# Interface substitutions in a minibinder against a nuclear transport factor 2 family protein

A helical tyrosine, offering both an aromatic face and a polar hydroxyl, marked the binding site on the target, a nuclear transport factor 2 family protein from a Dehalococcoidia bacterium. The site also took in a loop bearing two consecutive methionines.

Target sequence: MSQDEDRIAMLRRLYEAFNRRDIDAVLPMLTEDIDWPNMMERTRAVGHDEVRAYWEYQFTQVSPNVEPVAFEIDEDRVLVAVHQVIRALDGSIRSNTHIAHAYAFDGPLIASMHVYANMDDAWAGED

Starting minibinder, 78 residues: MLEEFLEFLEELGLPFFYEEKVDFLREQFGDKITDEEIEEILKLYFKYRYTLYIEKDEEKAEEIFEEAYKLYLKIKNK

Here is the predicted structure of the unmutated complex.
């Protein structure tokens, strides 16, 4: 089993856990100094406590669902094409987009994530 | 007027992305609002929501709400 296959399998489990709001299942996949985007405030959540706080806040405001569509490997990065639907808590759609996530790995764990408008931008971008 | 401010906060909260909220503020106030005031309003807005929904500190949230309202009125009355 290759490292690339393990990383992709982990990311599929990450999206499944996120979509069911299982923050406790996701945090062990992240390094202690994880650098994660806060797209609501245009900031970064750094470390497990800040990522948990950001996700808990997000879930009080909206109901996101993120489905991975495709995975591409760039050395220690995995680039993911995703279909993101964000609903208000009353069920109405607030956002329905196809975007890209770029995950930088440090060994078996995710060290950072960045959001791009599409896969081409994710390929061009650097951490 | 307080009722108008409450409607403003509700509308500011509708878009998910930060940049969409920036666009709303520019549309709402036009030339009256500066980039610095946009950043200040949004910082107060997020601090208010976090204090209310996560910290659940109503007294602190009320203080932040009043600060945001004061800035709103200052911009509106330019």
């Amino acid at each position: 089993m290759s490292q690339d296959e393990d990383r992709i399998a982990m990311l599929r489990r990450l999206y499944e856990a996120f979509n069911r709001r299982d923050i406790d299942a996701v945090l062990p996949m992240l390094t202690e100094d994880i650098d994660w985007p806060n797209m609501m405030e245009r900031t970064r959540a750094v470390g497990h406590d800040e990522v948990r706080a950001y996700w808990e806040y997000q879930f009080t405001q909206v109901s996101p669902n993120v489905e991975p569509v495709a995975f591409e490997i760039d050395e220690d990065r995995v680039l993911v094409a995703v279909h993101q639907v964000i609903r208000a808590l009353d069920g109405s759609i607030r956002s329905n987009t196809h975007i890209a996530h770029a995950y930088a790995f440090d060994g078996p764990l995710i060290a950072s994530m960045h959001v791009y408008a599409n896969m081409d931008d994710a390929w061009a971008g650097e951490d | 007027m307080l009722e108008e401010f409450l409607e403003f906060l509700e509308e500011l909260g509708l878009p998910f992305f930060y940049e969409e909220k920036v666009d709303f503020l520019r549309e709402q106030f036009g030339d009256k609002i500066t980039d610095e005031e946009i950043e200040e309003i949004l910082k107060l807005y997020f601090k208010y929501r976090y204090t209310l929904y996560i910290e659940k500190d109503e007294e602190k949230a009320e203080e932040i709400f009043e600060e945001a309202y004061k800035l709103y009125l200052k911009i509106k009355n330019k």

All complexes were modelled, and all binding outcomes were predicted from those models rather than measured. Each mutant was made from, and compared with, the best design up to that point, called the reference. Substitutions always refer to the binder.

## Contacts with target Arg94 and Gln61

L14K replaced a leucine in binder helix 1 that only grazed target Arg94. Introducing it gave a predicted improvement in binding, and the mutant became the reference. The lysine lay more fully against Arg94. Closer contact between the long side chains may have helped, although their like charges leave that explanation uncertain.

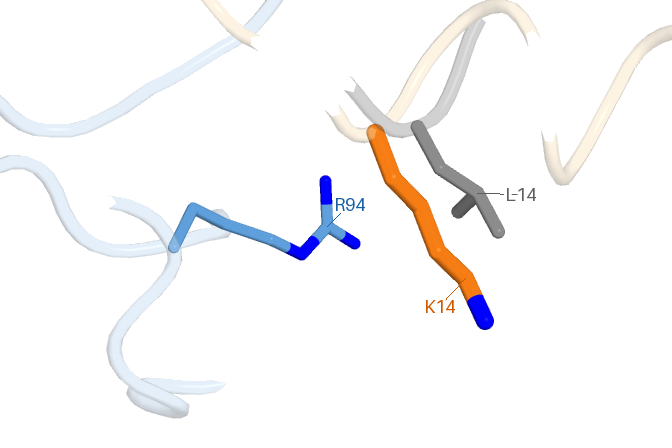
L14K beside target Arg94, with the old side chain in gray, the new one in orange and target residues in blue. Each close-up shows one of several predicted models, with close polar atoms joined by dashes; the text goes by what most predictions agree on, which may be fewer bonds.

R49K changed a helix 3 arginine that rested on target Tyr57 and hydrogen-bonded to target Gln61. With R49K, the binder appeared in the model to bind more tightly, and the substitution was kept. Lysine preserved both interactions, while binder Tyr53 gained contact with target Thr60 and binder Ile54 with target Glu56. The smaller charged group may have let the helix settle more closely.

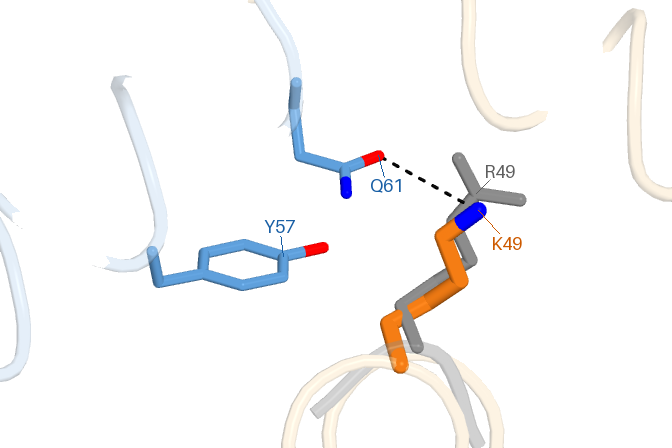
R49K with target Tyr57 and Gln61.

## The aromatic contacts and their polar edges

K14E+F16D+F46L+Y50S altered the lysine beside target Arg94 and three binder aromatics. Phe16, in a loop, sat among target Met40, Gln58, Val62 and Ile86; Phe46 touched target Met40, Glu41 and Tyr57; and Tyr50 also met Tyr57. Relative to the reference, the set greatly weakened the predicted association and was discarded. No reliable binding arrangement emerged, plausibly because so much aromatic surface had gone.

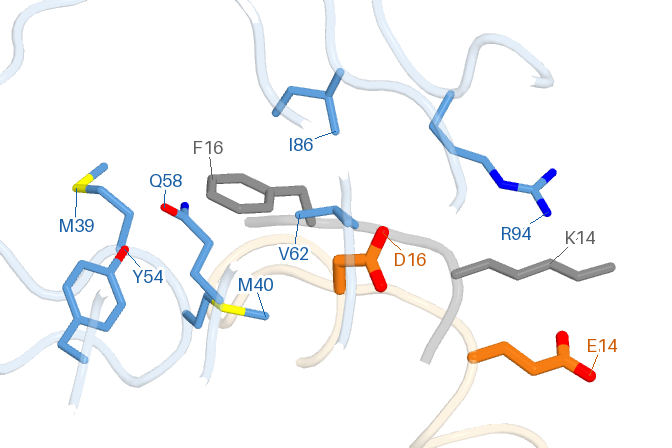
F16D and K14E with target residues including Met40, Val62, Ile86 and Arg94.

Y50W enlarged the binder ring that lay against target Tyr57. Against the reference, it likely lost on predicted binding, so the tyrosine stayed. The tryptophan hydrogen-bonded to target Glu41 and reached target Ala53, Tyr54 and Tyr57, but binder Phe46 lost its contact with Tyr57. The larger ring may have made its gains at that neighbour's expense.

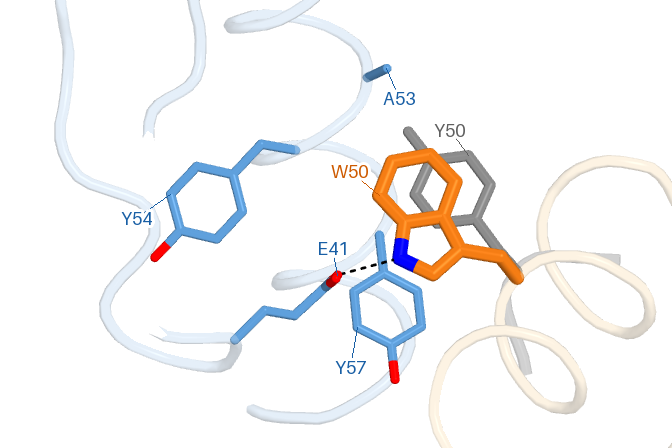
Y50W with target Glu41, Ala53, Tyr54 and Tyr57.

K14D+E19F+Y50R+Y53K replaced binder Glu19, which formed a salt bridge with target Arg42, along with the residues touching target Arg94, Tyr57 and Thr60. Computed binding strength seemed far lower than for the reference, which was retained. Binder Asp14 made a backbone hydrogen bond to Arg94, but Phe19 and Arg50 merely brushed target Ser95 and Glu41, and Lys53 found no lasting partner. Other contacts with target Met40, Glu56 and Gln61 also disappeared, suggesting a general loosening.

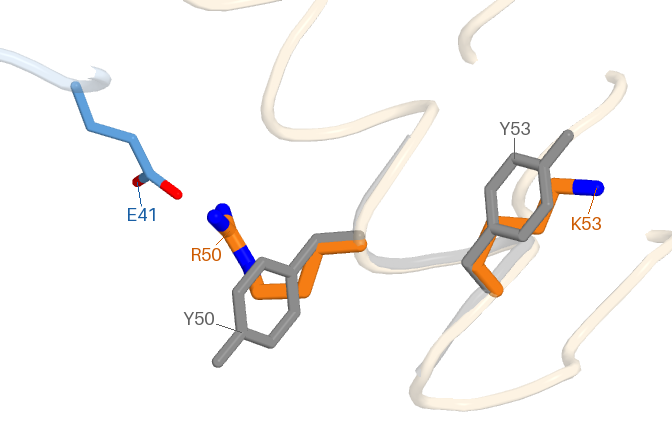
Y50R and Y53K with target Glu41, the old binder superimposed on the new pose.

K14R+F46L+K49R+Y50V changed the lysine next to target Arg94 and three helix 3 residues around target Tyr57, which between them also reached Met40, Glu41 and Gln61. The prediction flagged a possible large loss of affinity, and the mutant was dropped. The binder could not be placed with confidence. Exchanging two rings for smaller aliphatic groups was a likely cause, though no substitution was isolated.

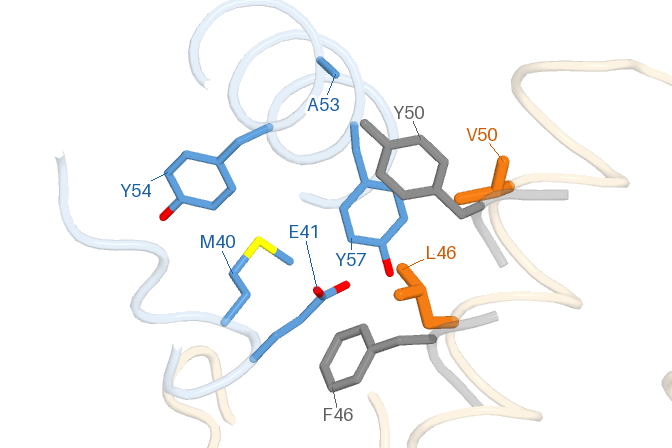
F46L and Y50V with target Met40, Glu41, Ala53, Tyr54 and Tyr57.

F16D alone replaced the ring nestled among target Met40, Gln58, Val62 and Ile86. Introducing it produced a steep decline in predicted binding, and Phe16 was retained. This one change left the complex without a dependable geometry. A short carboxylate probably could neither fill the largely nonpolar patch nor repay the cost of shedding its water there.

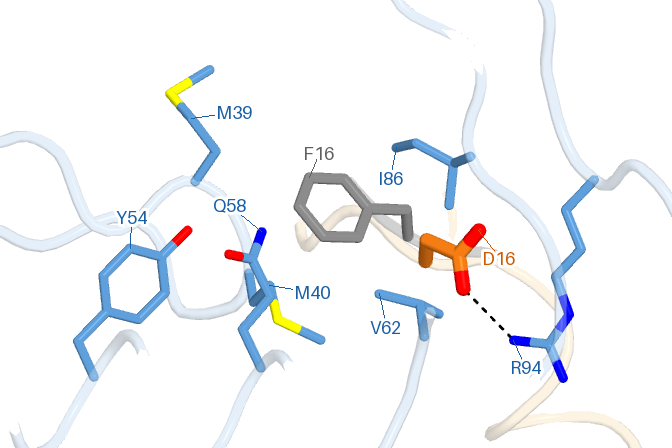
F16D with target residues including Met40, Gln58, Val62 and Ile86.

E19I+F46L+K49W+I54A altered the salt-bridge partner of target Arg42 and three residues bordering target Tyr57, of which binder Ile54 also touched target Glu56. Relative to the reference, the combination sharply weakened the modelled association and was not kept. No trustworthy pose was found. Lost polar interactions, reduced nonpolar surface and added bulk at position 49 could each have contributed.

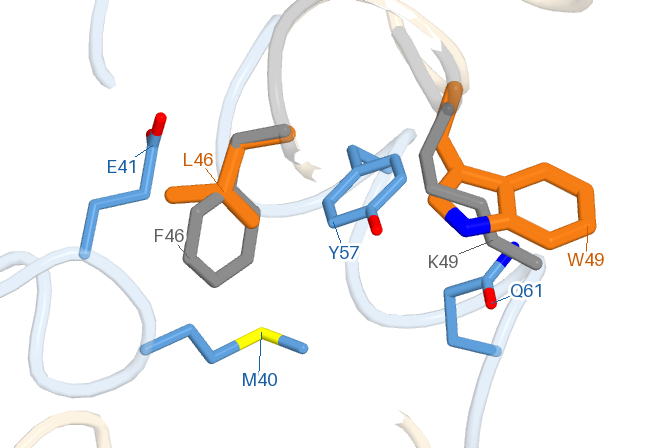
F46L and K49W with target Met40, Glu41, Tyr57 and Gln61, the mutant superimposed on the earlier design's pose.

## Between the target's methionine loop and helix

Q28E+F46Y+Y50W+E55K changed two binder residues with no persistent target contact, together with the two rings against target Tyr57, of which Phe46 also met target Met40 and Glu41. Against the reference, this mutant likely won on predicted binding, and all four substitutions were carried forward. Binder Tyr46 added a hydrogen bond to the Met40 backbone and stayed in touch with Tyr57, while Trp50 bonded to Glu41 and covered target Ala53, Tyr54 and Tyr57. Since Y50W alone had been unfavorable, the new hydroxyl may have anchored residue 46 so that both rings fitted. An effect of the two charge changes could not be excluded.

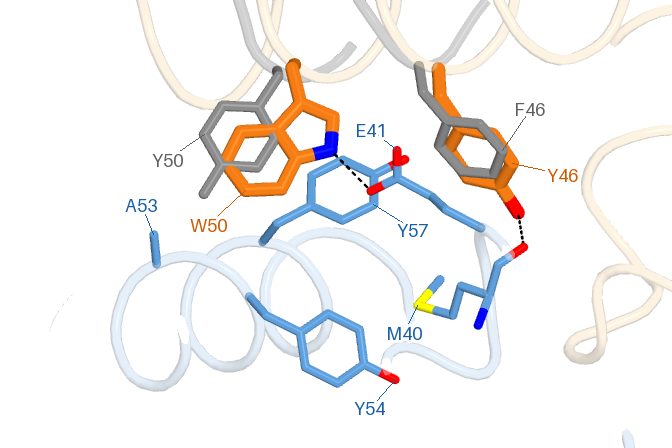
Y50W and F46Y with target Met40, Glu41, Ala53, Tyr54 and Tyr57.

F16N+Y18D+E19M+Y46R replaced three binder rings around target Met40 and the glutamate paired with target Arg42. One of the rings, Tyr18, also lay along target Glu41 and Arg42, and its backbone hydrogen-bonded to that of target Met39. Predicted binding strength seemed far below that of the reference, which stood. The model gave no credible placement, probably because polar groups made poor substitutes for rings around a methionine.

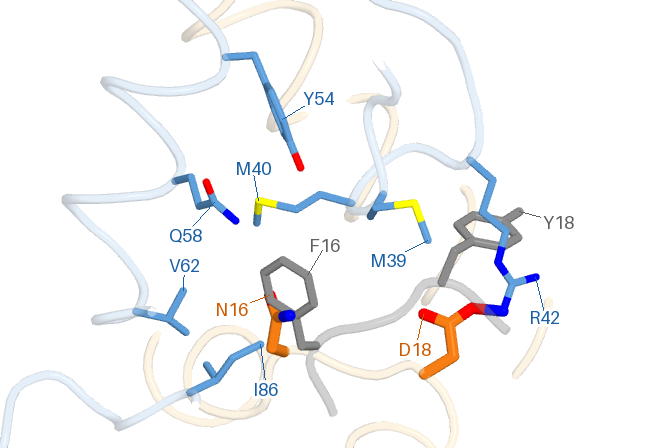
F16N and Y18D with target residues including Met39, Met40, Arg42 and Ile86.

K14L+Y46F+W50Y+A68M restored three starting residues, at positions facing target Arg94, Met40 and Tyr57, and changed a helix 4 alanine that lacked stable target contact. A possible large drop in affinity was predicted, and the mutant was set aside. Binder Leu14 still met Arg94, but Phe46 lacked the bond to Met40, and Tyr50, though bonded to target Glu41, did not reach target Ala53 or Tyr54. Binder Glu39 lost a salt bridge to target Arg42, and binder Tyr53 left target Thr60. The pattern was consistent with a benefit from pairing Tyr46 with Trp50.

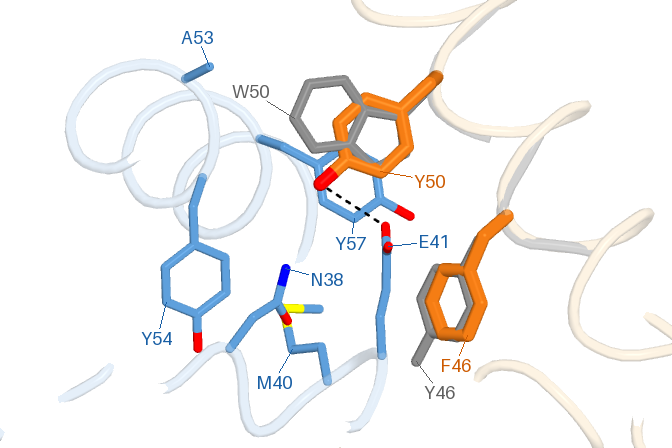
W50Y and Y46F with target residues including Met40, Glu41, Tyr54 and Tyr57.

## The binder loop around Phe16

P15G replaced a loop proline that had no sustained contact with the target. With P15G, the modelled binder appeared to bind less tightly, and the reference was unchanged. Glycine made no lasting contact either, so contacts did not explain the result. Greater flexibility next to binder Phe16 may have carried a cost in this version of the loop.

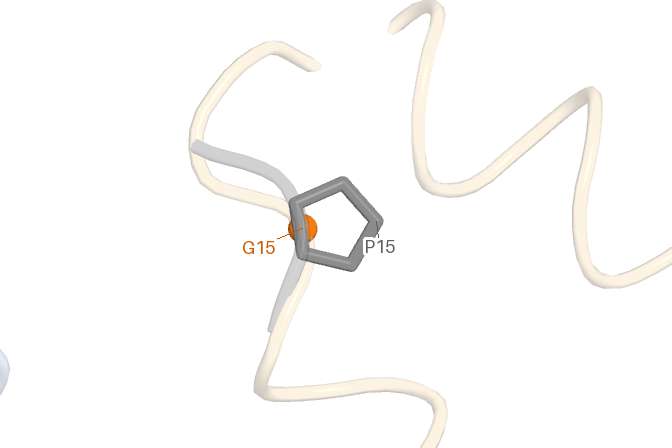
P15G, with no target residue near enough to be drawn.

G13D+P15G+F17R+I33V combined that substitution with changes to binder Gly13, which skimmed target Arg94, Phe17, which leaned on target Met39, and Ile33, which had no regular target partner. Relative to the reference, the set strengthened the predicted association and was adopted whole. Binder Asp13 formed a backbone hydrogen bond to Arg94 and Arg17 kept the Met39 contact, while Gly15 and Val33 remained unengaged. The accompanying substitutions apparently offset or removed the cost of glycine, but none could be credited individually.

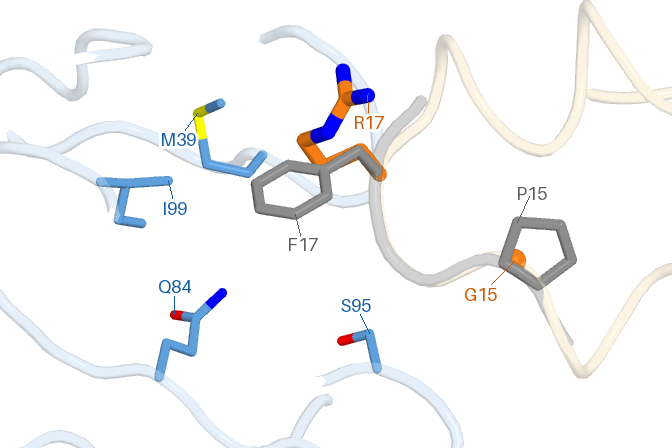
F17R and P15G with target Met39, Gln84, Ser95 and Ile99.

## The rim at target Thr60 and Met39

Y53H shortened the binder side chain resting on target Thr60. Against the reference, it likely lost on predicted binding by a wide margin and was rejected. Histidine made only glancing contact with target Thr60 and Gln61. A backbone hydrogen bond between binder Tyr18 and target Met40 vanished, as did the bond from binder Trp50 to target Glu41, suggesting that the tyrosine helped to seat the wider interface.

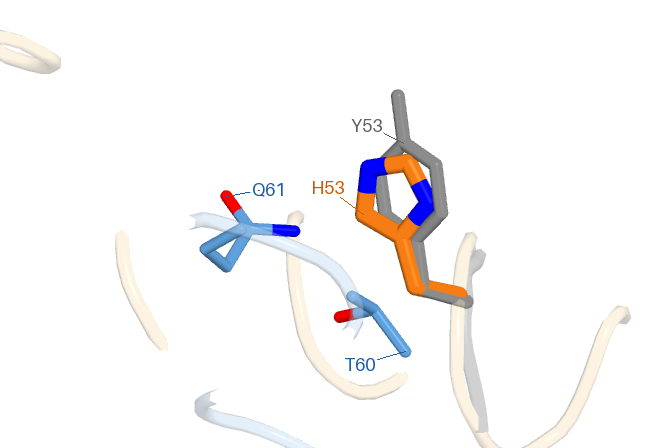
Y53H with target Thr60 and Gln61.

R17E reversed the charge of the binder residue lying against target Met39. Expected binding strength seemed much lower than for the reference, so arginine stayed. Glutamate still touched Met39, leaving the loss unexplained by contacts. The target is acidic overall, and longer-range repulsion would fit the tolerance of both phenylalanine and arginine here.

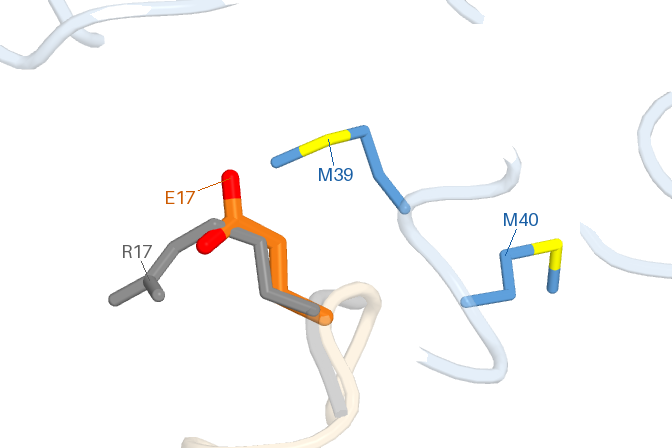
R17E with target Met39 and Met40.

## Binder helix 3 against target Glu41 and Tyr57

W50F replaced the indole that hydrogen-bonded to target Glu41 and spanned target Ala53, Tyr54 and Tyr57. The calculation flagged a possible affinity loss, and tryptophan was kept. Phenylalanine touched Glu41 and Tyr57 but offered no hydrogen bond and fell short of Ala53 and Tyr54. With binder Tyr46 present, the indole's reach and its NH group probably suited this surface better.

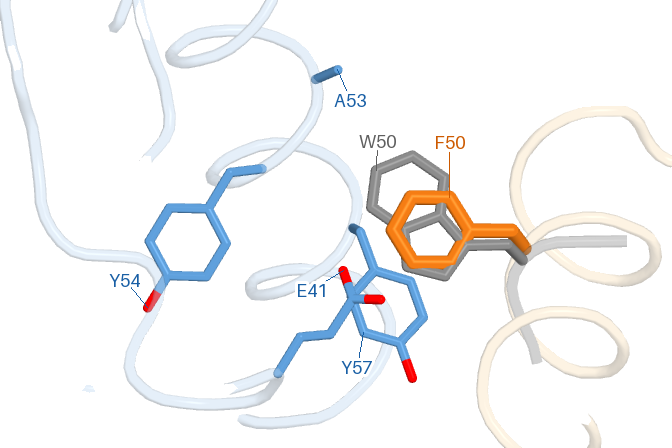
W50F with target Glu41, Ala53, Tyr54 and Tyr57.

D13G+Y46F+K49Q+W50M changed the binder residues hydrogen-bonded to target Arg94, Met40 and Glu41, plus the lysine alongside target Tyr57. Introducing them brought a large decline in predicted binding, and the reference was retained. Binder Gln49 gained a hydrogen bond to target Gln61, but all three of those earlier bonds were lost, as was the backbone bond from binder Tyr18 to Met40. Binder Met50 held no consistent contact. Together, these losses probably outweighed the gain.

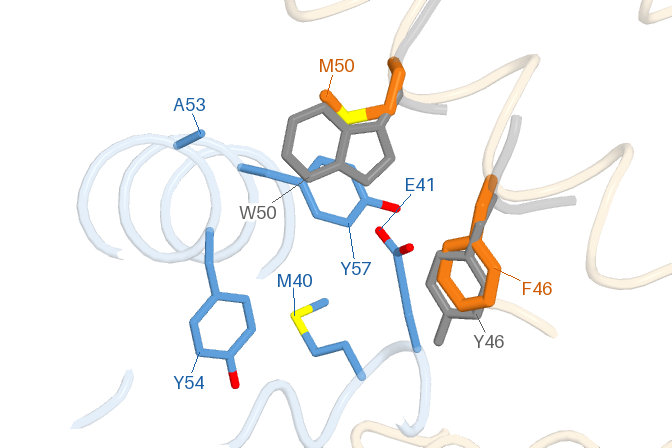
Y46F and W50M with target Met40, Glu41, Ala53, Tyr54 and Tyr57.

## The interface as a whole

The best design carried G13D+L14K+P15G+F17R+Q28E+I33V+F46Y+R49K+Y50W+E55K. It was predicted to bind far better than the starting design, and its interface was modelled with confidence.

Final sequence: MLEEFLEFLEELDKGFRYEEKVDFLREEFGDKVTDEEIEEILKLYYKYKWTLYIKKDEEKAEEIFEEAYKLYLKIKNK

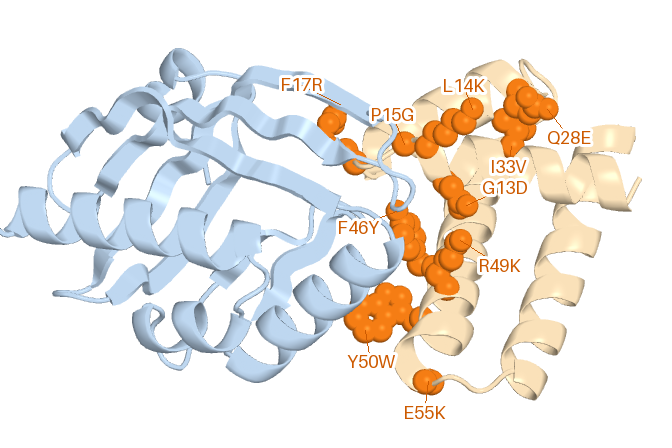
The whole final complex, with the target in pale blue, the binder in pale orange and side chains that differ from the start as orange spheres.

The predictions favored a binder that surrounded target Met40 and Tyr57 with aromatic side chains. Binder Phe16 filled the patch beside target Val62 and Ile86, and binder Tyr18 lay along the methionine loop, paired with its backbone. On helix 3, the preference was for rings that could also donate hydrogen bonds: Tyr46 to the target Met40 backbone and Trp50 to target Glu41, with tryptophan favored only in designs that also had Tyr46. At the rim, the models favored binder Tyr53 against target Thr60 and lysines at binder positions 14 and 49, while Asp13 and Arg17 improved on the starting residues as part of a group.

The predictions argued against an acidic residue at binder position 16 or 17, histidine at 53, and glycine at 15 on its own. They also disfavored every combination that traded interface rings for aliphatic, small polar or charged side chains.